# Reshaping a minibinder's interface with a DUF2833 domain-containing protein

The target is a DUF2833 domain-containing protein.

Target sequence: MAVKLRLCEAGDIEYIAANMRAVDAEEIRLAGNHDPFECLTQGASHSVYCRVIEINGRPAAILGLVPLDNVKGRGICWLLGTDDIERYAKAFCELCRQELTAMMKRAERVENFVWAENRVSIRWLKWLGFEFEHQEIVWGPEKARFLHFYKEKEVSKCVNR

Starting binder sequence: MSSDERFENRVKDILRKKERANPEVAPLYEELEEVLKEVFSSPIDELEALRARLDAVDARFREAGKESPAYLVNQAIRLRINGRALRYLREN

Every structure here, and every verdict on whether a change helps, harms or maintains binding, comes from computation rather than measurement.

## Helices 1 and 4

The first mutant, S3Q+D4Y+Q75H, outperforms the starting design in silico. On binder helix 1, Gln3 rests against target Ala10 as the serine did, and Tyr4 settles onto that alanine, which the aspartate only grazed. A ring plausibly covers a small nonpolar patch better than a carboxylate can.

On helix 4, His75 keeps the glutamine's contacts with target Ile13 and Thr41 but gives up Ala44 and Ser45, including a backbone hydrogen bond to the serine. Binder Tyr71 gains packing against target Glu38, while binder Arg6 loses its salt bridge to target Glu14. No single change can take the credit, and all three enter the running best.

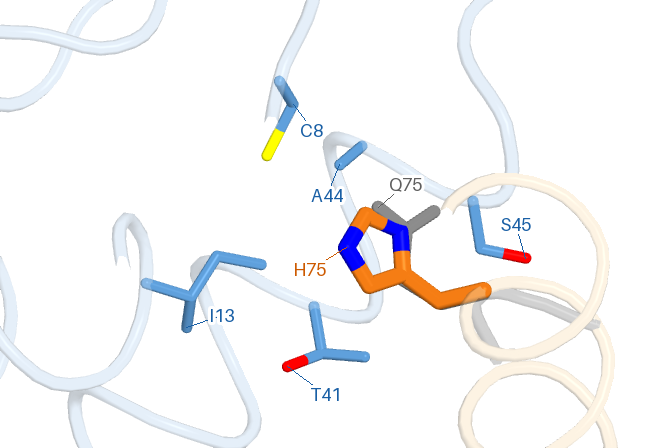
Q75H is shown near target Ile13, Thr41, Ala44 and Ser45, with the old side chain gray, the new one orange and target residues blue. Throughout, dashed lines are the polar contacts of just the one model drawn; some don't hold up in repeat predictions, and the text doesn't count them.

With Y71I+R78K, predicted affinity decreases sharply. In the running best, binder Tyr71 lies across target Glu38, Thr41 and Gln42 and hydrogen-bonds to Glu38 and the Ser45 backbone. Binder Arg78 bonds to the backbone of target Ala44 and Ser47. The mutant cannot be placed reliably on the target, so there are no new contacts to read. Lysine keeps the charge whereas isoleucine removes a broad ring, but this pair alone cannot assign blame.

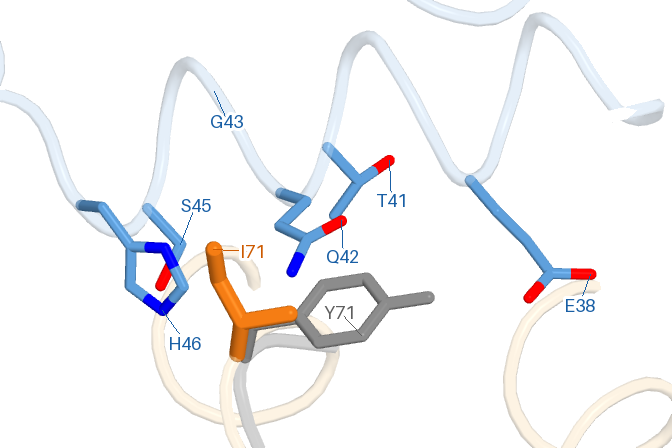
Y71I is overlaid on the earlier design's pose beside target Glu38, Thr41, Gln42 and Ser45.

Y71I+H75Q+L86N is computed to be unfavorable. Binder Ile71 keeps the Ser45 backbone bond, but it now touches target Ser45 and His46 in place of Glu38, Thr41 and Gln42. Binder Asn74 also loses its bond to the Ser45 backbone.

The other changes add contacts: Gln75 recovers target Ala44 and Ser45, though it leaves Ile13, and Asn86 hydrogen-bonds to target Glu9 and the Leu7 backbone. Binder Gln3 and Arg6 also pick up target Gly11 and Glu14, respectively. Y71I, shared with the previous mutant, is the natural suspect, and the running best stands.

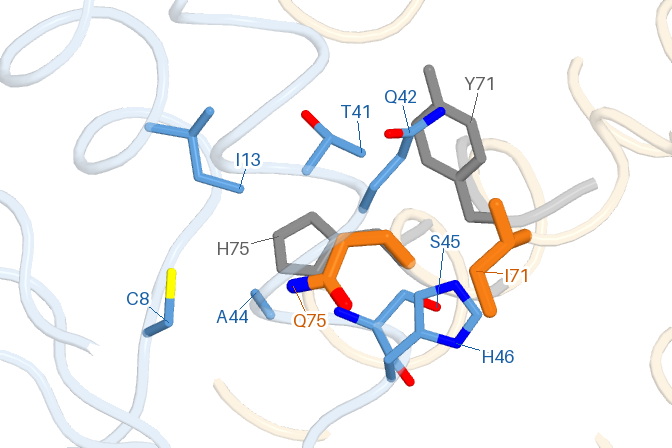
H75Q and Y71I appear with target Ile13, Thr41, Gln42, Ala44, Ser45 and His46.

## Around target Phe37 and the Leu7 to Ala10 loop

The modelled interface deteriorates badly with V11L+L72V+A85L. Beforehand, binder Val11 sits against target Phe37, Leu72 leans on target Thr41, and Ala85 just brushes target Leu7. No trustworthy bound arrangement emerges for the mutant. All the new side chains are nonpolar, so the trouble may be shape: the leucines add bulk, and valine is shorter and less suited to a helix.

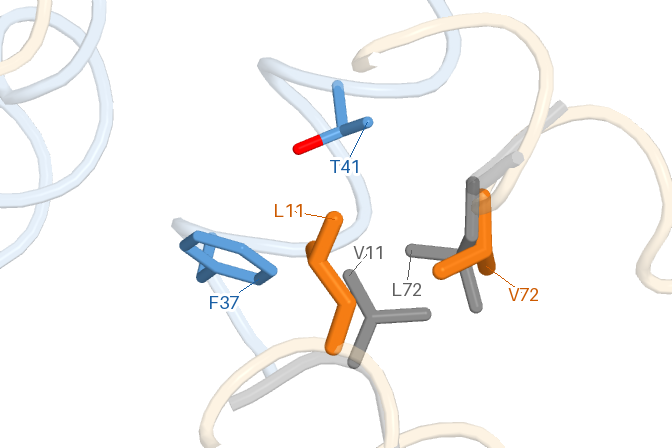
L72V and V11L are superimposed on the earlier design's pose next to target Phe37 and Thr41.

Q3I+L79D+N82V underperforms by a wide margin in silico. The original binder residues all meet one target loop: Gln3 touches Ala10, Leu79 covers Cys8, Glu9 and Ala10, and Asn82 contacts Leu7 while bonding to the Cys8 backbone. The mutant's placement is too uncertain to interpret. Aspartate would put negative charge near target Glu9, and valine has no side-chain group for hydrogen bonding, but neither explanation is tested separately.

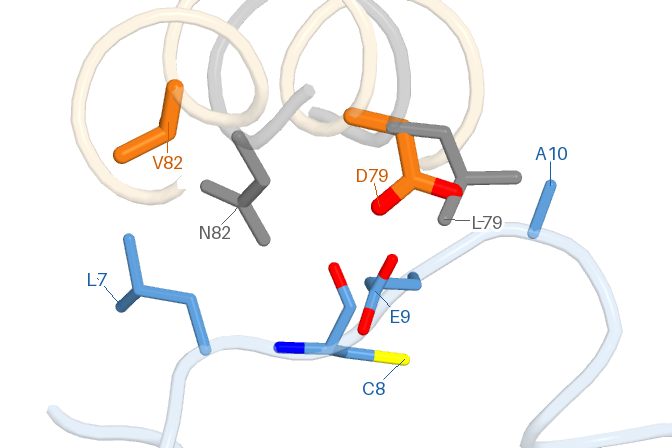
L79D and N82V are drawn on the earlier design's pose along target Leu7, Cys8, Glu9 and Ala10.

For Q3Y+F7I, the modelled interaction gets much weaker. In the running best, binder Gln3 contacts target Ala10, and Phe7 spans target Glu14, Phe37 and Thr41. Again no dependable complex is predicted. Isoleucine may be unable to fill the ring's place against Phe37, or tyrosine may crowd the loop.

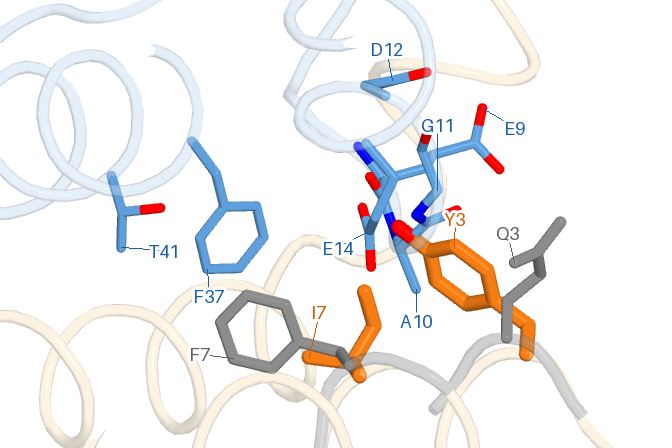
F7I and Q3Y are laid over the earlier design's pose near target Ala10, Glu14, Phe37 and Thr41.

## Target Ala44 to Ser47 and the neighboring surface

R78K on its own is computed to be favorable. Binder Lys78 keeps the arginine's hydrogen bonds to the backbone of target Ala44 and Ser47, adds one to the Ser45 backbone, and nestles against that serine. A target helix ends here, and helix ends typically expose carbonyl oxygens that a compact ammonium group may reach especially well. Lys78 joins the running best. The result also points to Y71I as the harmful part of Y71I+R78K.

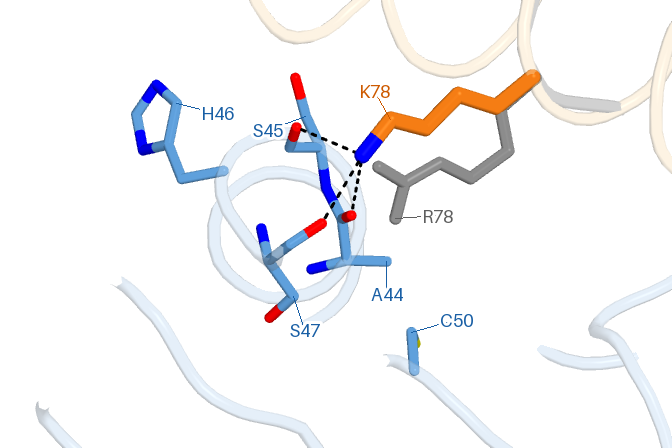
R78K is shown beside target Ala44, Ser45, His46 and Ser47.

Predicted affinity decreases steeply with R10F. Binder Arg10 lies against target Phe37, and in the starting design it also forms a salt bridge with target Asp35. The phenylalanine mutant has no convincing binding mode. Pairing aromatic rings may look attractive, but Phe37 has acidic neighbors, and arginine probably suits them by combining a flat surface with positive charge.

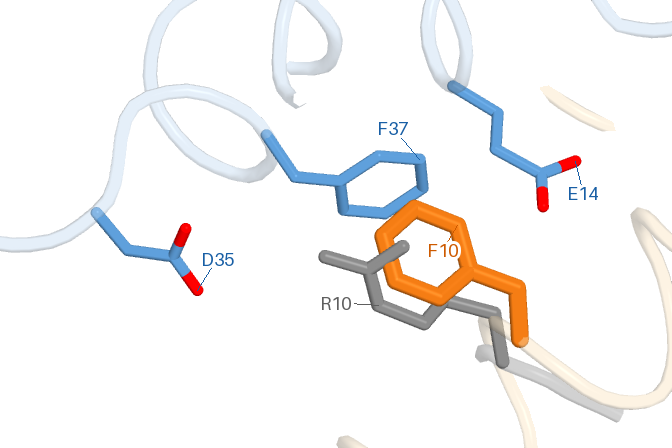
R10F is shown with target Glu14, Asp35 and Phe37.

With H75Q+L86N, the modelled interface improves. Binder Gln75 keeps the histidine's contacts with target Ile13 and Thr41, extends to Ala44 and Ser45, and restores the Ser45 backbone bond. Asn86 stays against target Leu7 and Glu9 as the leucine did, while adding hydrogen bonds to Glu9 and the Leu7 backbone. Both amides appear to gain polar partners without sacrificing packing, though their shares cannot be separated.

Both are carried forward. This pair earlier underperformed alongside Y71I, which casts further suspicion on the isoleucine, although position 78 then held arginine.

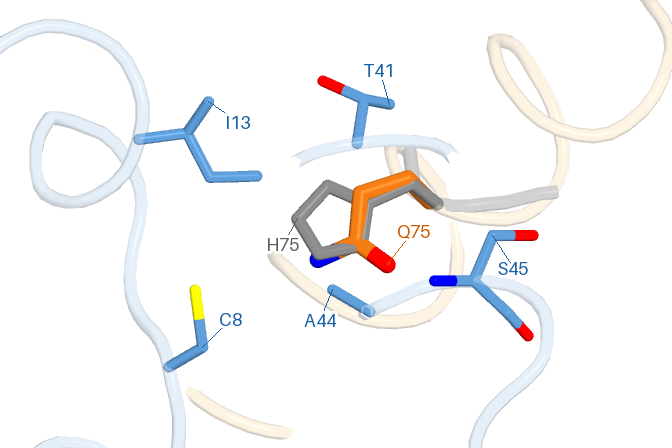
H75Q appears among target Cys8, Ile13, Thr41, Ala44 and Ser45.

V11M+N74Q is computed to be strongly unfavorable. Binder Met11 makes fuller contact with target Phe37, which the valine only skims in the running best. However, Asn74 hydrogen-bonds to both the backbone and side chain of target Ser45, and Gln74 holds no lasting contact with the target. One extra methylene may carry the amide past its partner, although a cost from methionine cannot be excluded.

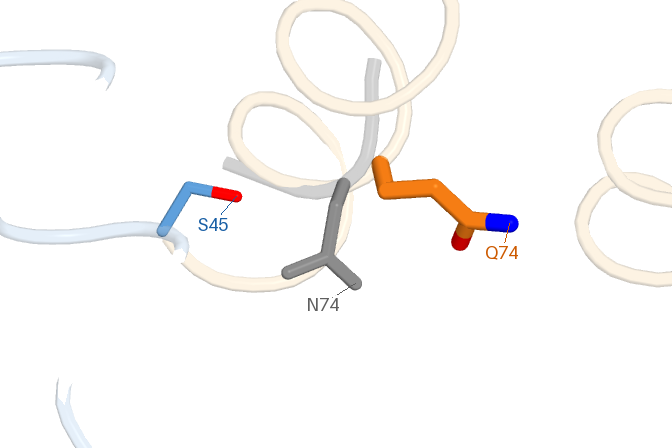
N74Q is shown next to target Ser45.

Y71F leaves predicted affinity essentially unchanged, so the running best keeps its tyrosine. Binder Phe71 loses the hydrogen bond to target Glu38 but retains the contacts with Thr41, Gln42 and His46 and the Ser45 backbone bond. Set beside the isoleucine mutants, this suggests that the ring matters more than its hydroxyl.

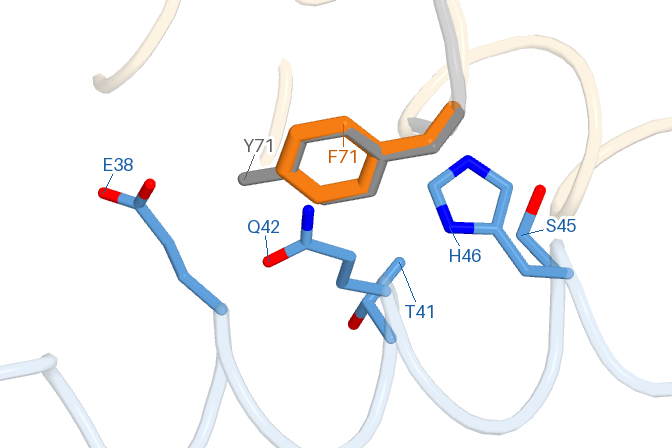
Y71F is drawn with target Glu38, Thr41, Gln42, Ser45 and His46.

Under Q75K, the modelled interaction gets far weaker. Binder Lys75 touches target Ile13, Thr41, Ala44 and Ser45 as the glutamine does, but lacks the Ser45 backbone bond. Binder Tyr71 also loses its bond to target Glu38, and Lys78 its bond to the Ala44 backbone.

Histidine was tolerated here without the Ser45 bond, so that loss is unlikely to be the whole story. A full positive charge, partly buried and close to binder Lys78, may be the larger problem.

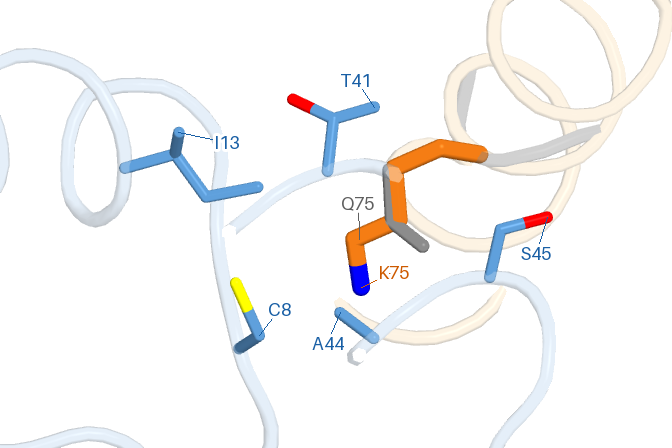
Q75K is shown against target Ile13, Thr41, Ala44 and Ser45.

## Target Ala10, Phe37 and Glu38

Y4D+I14L brings a large decrease in predicted affinity. Binder Asp4 scarcely reaches target Ala10, which the tyrosine covered, and Gln3 loses that contact too. Leu14 keeps target Phe37 but drops the isoleucine's contact with Glu38. On helix 4, Tyr71 and Leu79 gain contacts with target Ser45 and Ile13, respectively, while Asn74 loses its hydrogen bonds to Ser45. Such distant effects suggest that the whole binder shifts, and either change could be responsible.

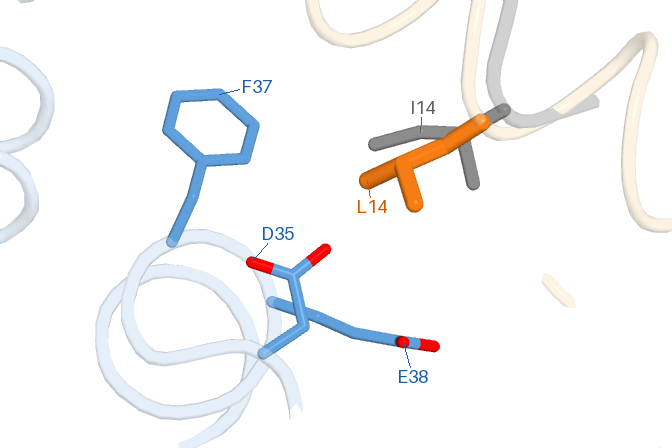
I14L is shown near target Asp35, Phe37 and Glu38.

The mutant I14Y+Y71H heavily underperforms in silico. Binder Ile14 normally fits against target Phe37 and Glu38, and Tyr71 against Thr41, Gln42 and His46, but the mutant cannot be positioned with any certainty. Tyrosine may be too bulky at position 14, and histidine's smaller, more polar ring may not replace tyrosine as phenylalanine can.

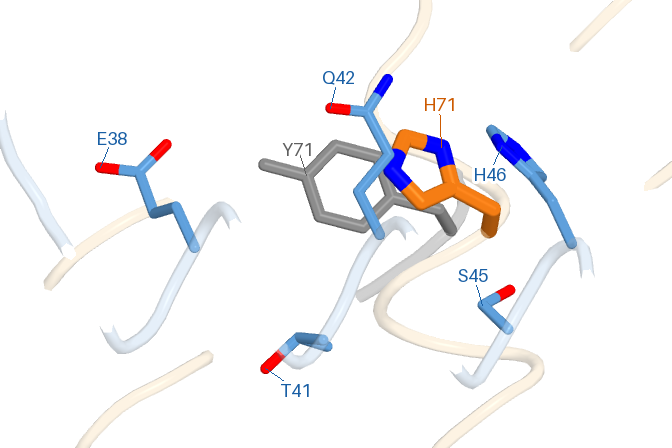
Y71H is overlaid on the earlier design's pose with target Glu38, Thr41, Gln42, Ser45 and His46.

## Along target Leu7 to Gly11

N82D is computed to be roughly neutral and is not carried forward. Binder Asp82 still touches target Leu7 but loses the asparagine's bond to the Cys8 backbone, and binder Lys78 loses its bond to the Ser45 backbone. The contacts do not explain why this costs so little, but these bonds seem dispensable here.

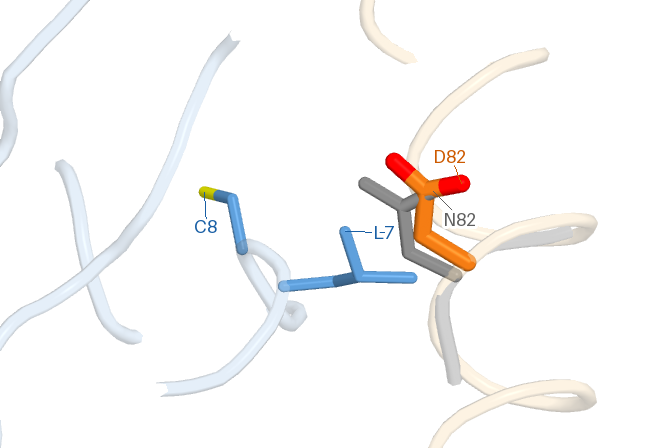
N82D appears beside target Leu7 and Cys8.

With Q3S+Y4D+N86L, the modelled interface deteriorates greatly. Binder Ser3 keeps target Ala10 but loses Gly11, and Asp4 makes only a glancing contact with Ala10. Leu86 still lies against target Leu7 and Glu9, without the asparagine's hydrogen bonds. All three changes restore starting residues, so the result supports Gln3, Tyr4 and Asn86 as a group without ranking them.

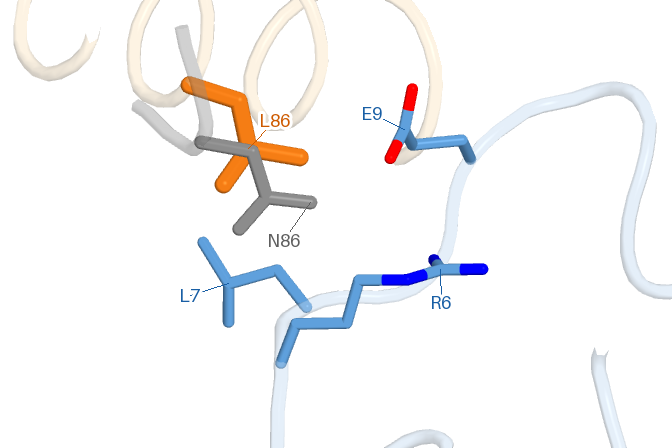
N86L is shown with target Arg6, Leu7 and Glu9.

## The whole interface

The best design overall carries S3Q+D4Y+R78K+L86N, with position 75 back at glutamine. It far outperforms the starting design in silico, and its interface is predicted with confidence.

Its sequence is: MSQYERFENRVKDILRKKERANPEVAPLYEELEEVLKEVFSSPIDELEALRARLDAVDARFREAGKESPAYLVNQAIKLRINGRANRYLREN

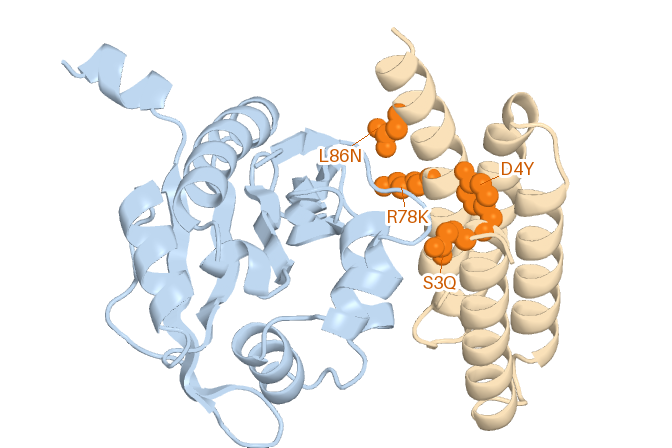
The final complex has the target in pale blue and the binder in pale orange, with side chains that differ from the start as orange spheres.

On binder helix 4, the predictions favor a large, mostly nonpolar ring at position 71, either tyrosine or phenylalanine. Around target Ser45 and its neighboring backbone, they favor hydrogen-bond donors of the right reach: Asn74, Gln75 and Lys78. Along the target's Leu7 to Ala10 loop, the preferred design offers nonpolar Leu79, a small polar residue at 82 (asparagine or aspartate) and Asn86.

On helix 1, the predictions favor Gln3 and Tyr4 over target Ala10, with Phe7, Arg10 and Ile14 around target Phe37. Binder Lys18 and Arg90 form salt bridges with target Glu38 and Glu9, though neither was varied.

The clearest things to avoid are phenylalanine at 10, lysine at 75 and isoleucine at 71. Aspartate at 4 or 79, glutamine at 74 and reshaped side chains at 7, 11, 14 or 72 are also suspect, but that evidence comes only from combined changes.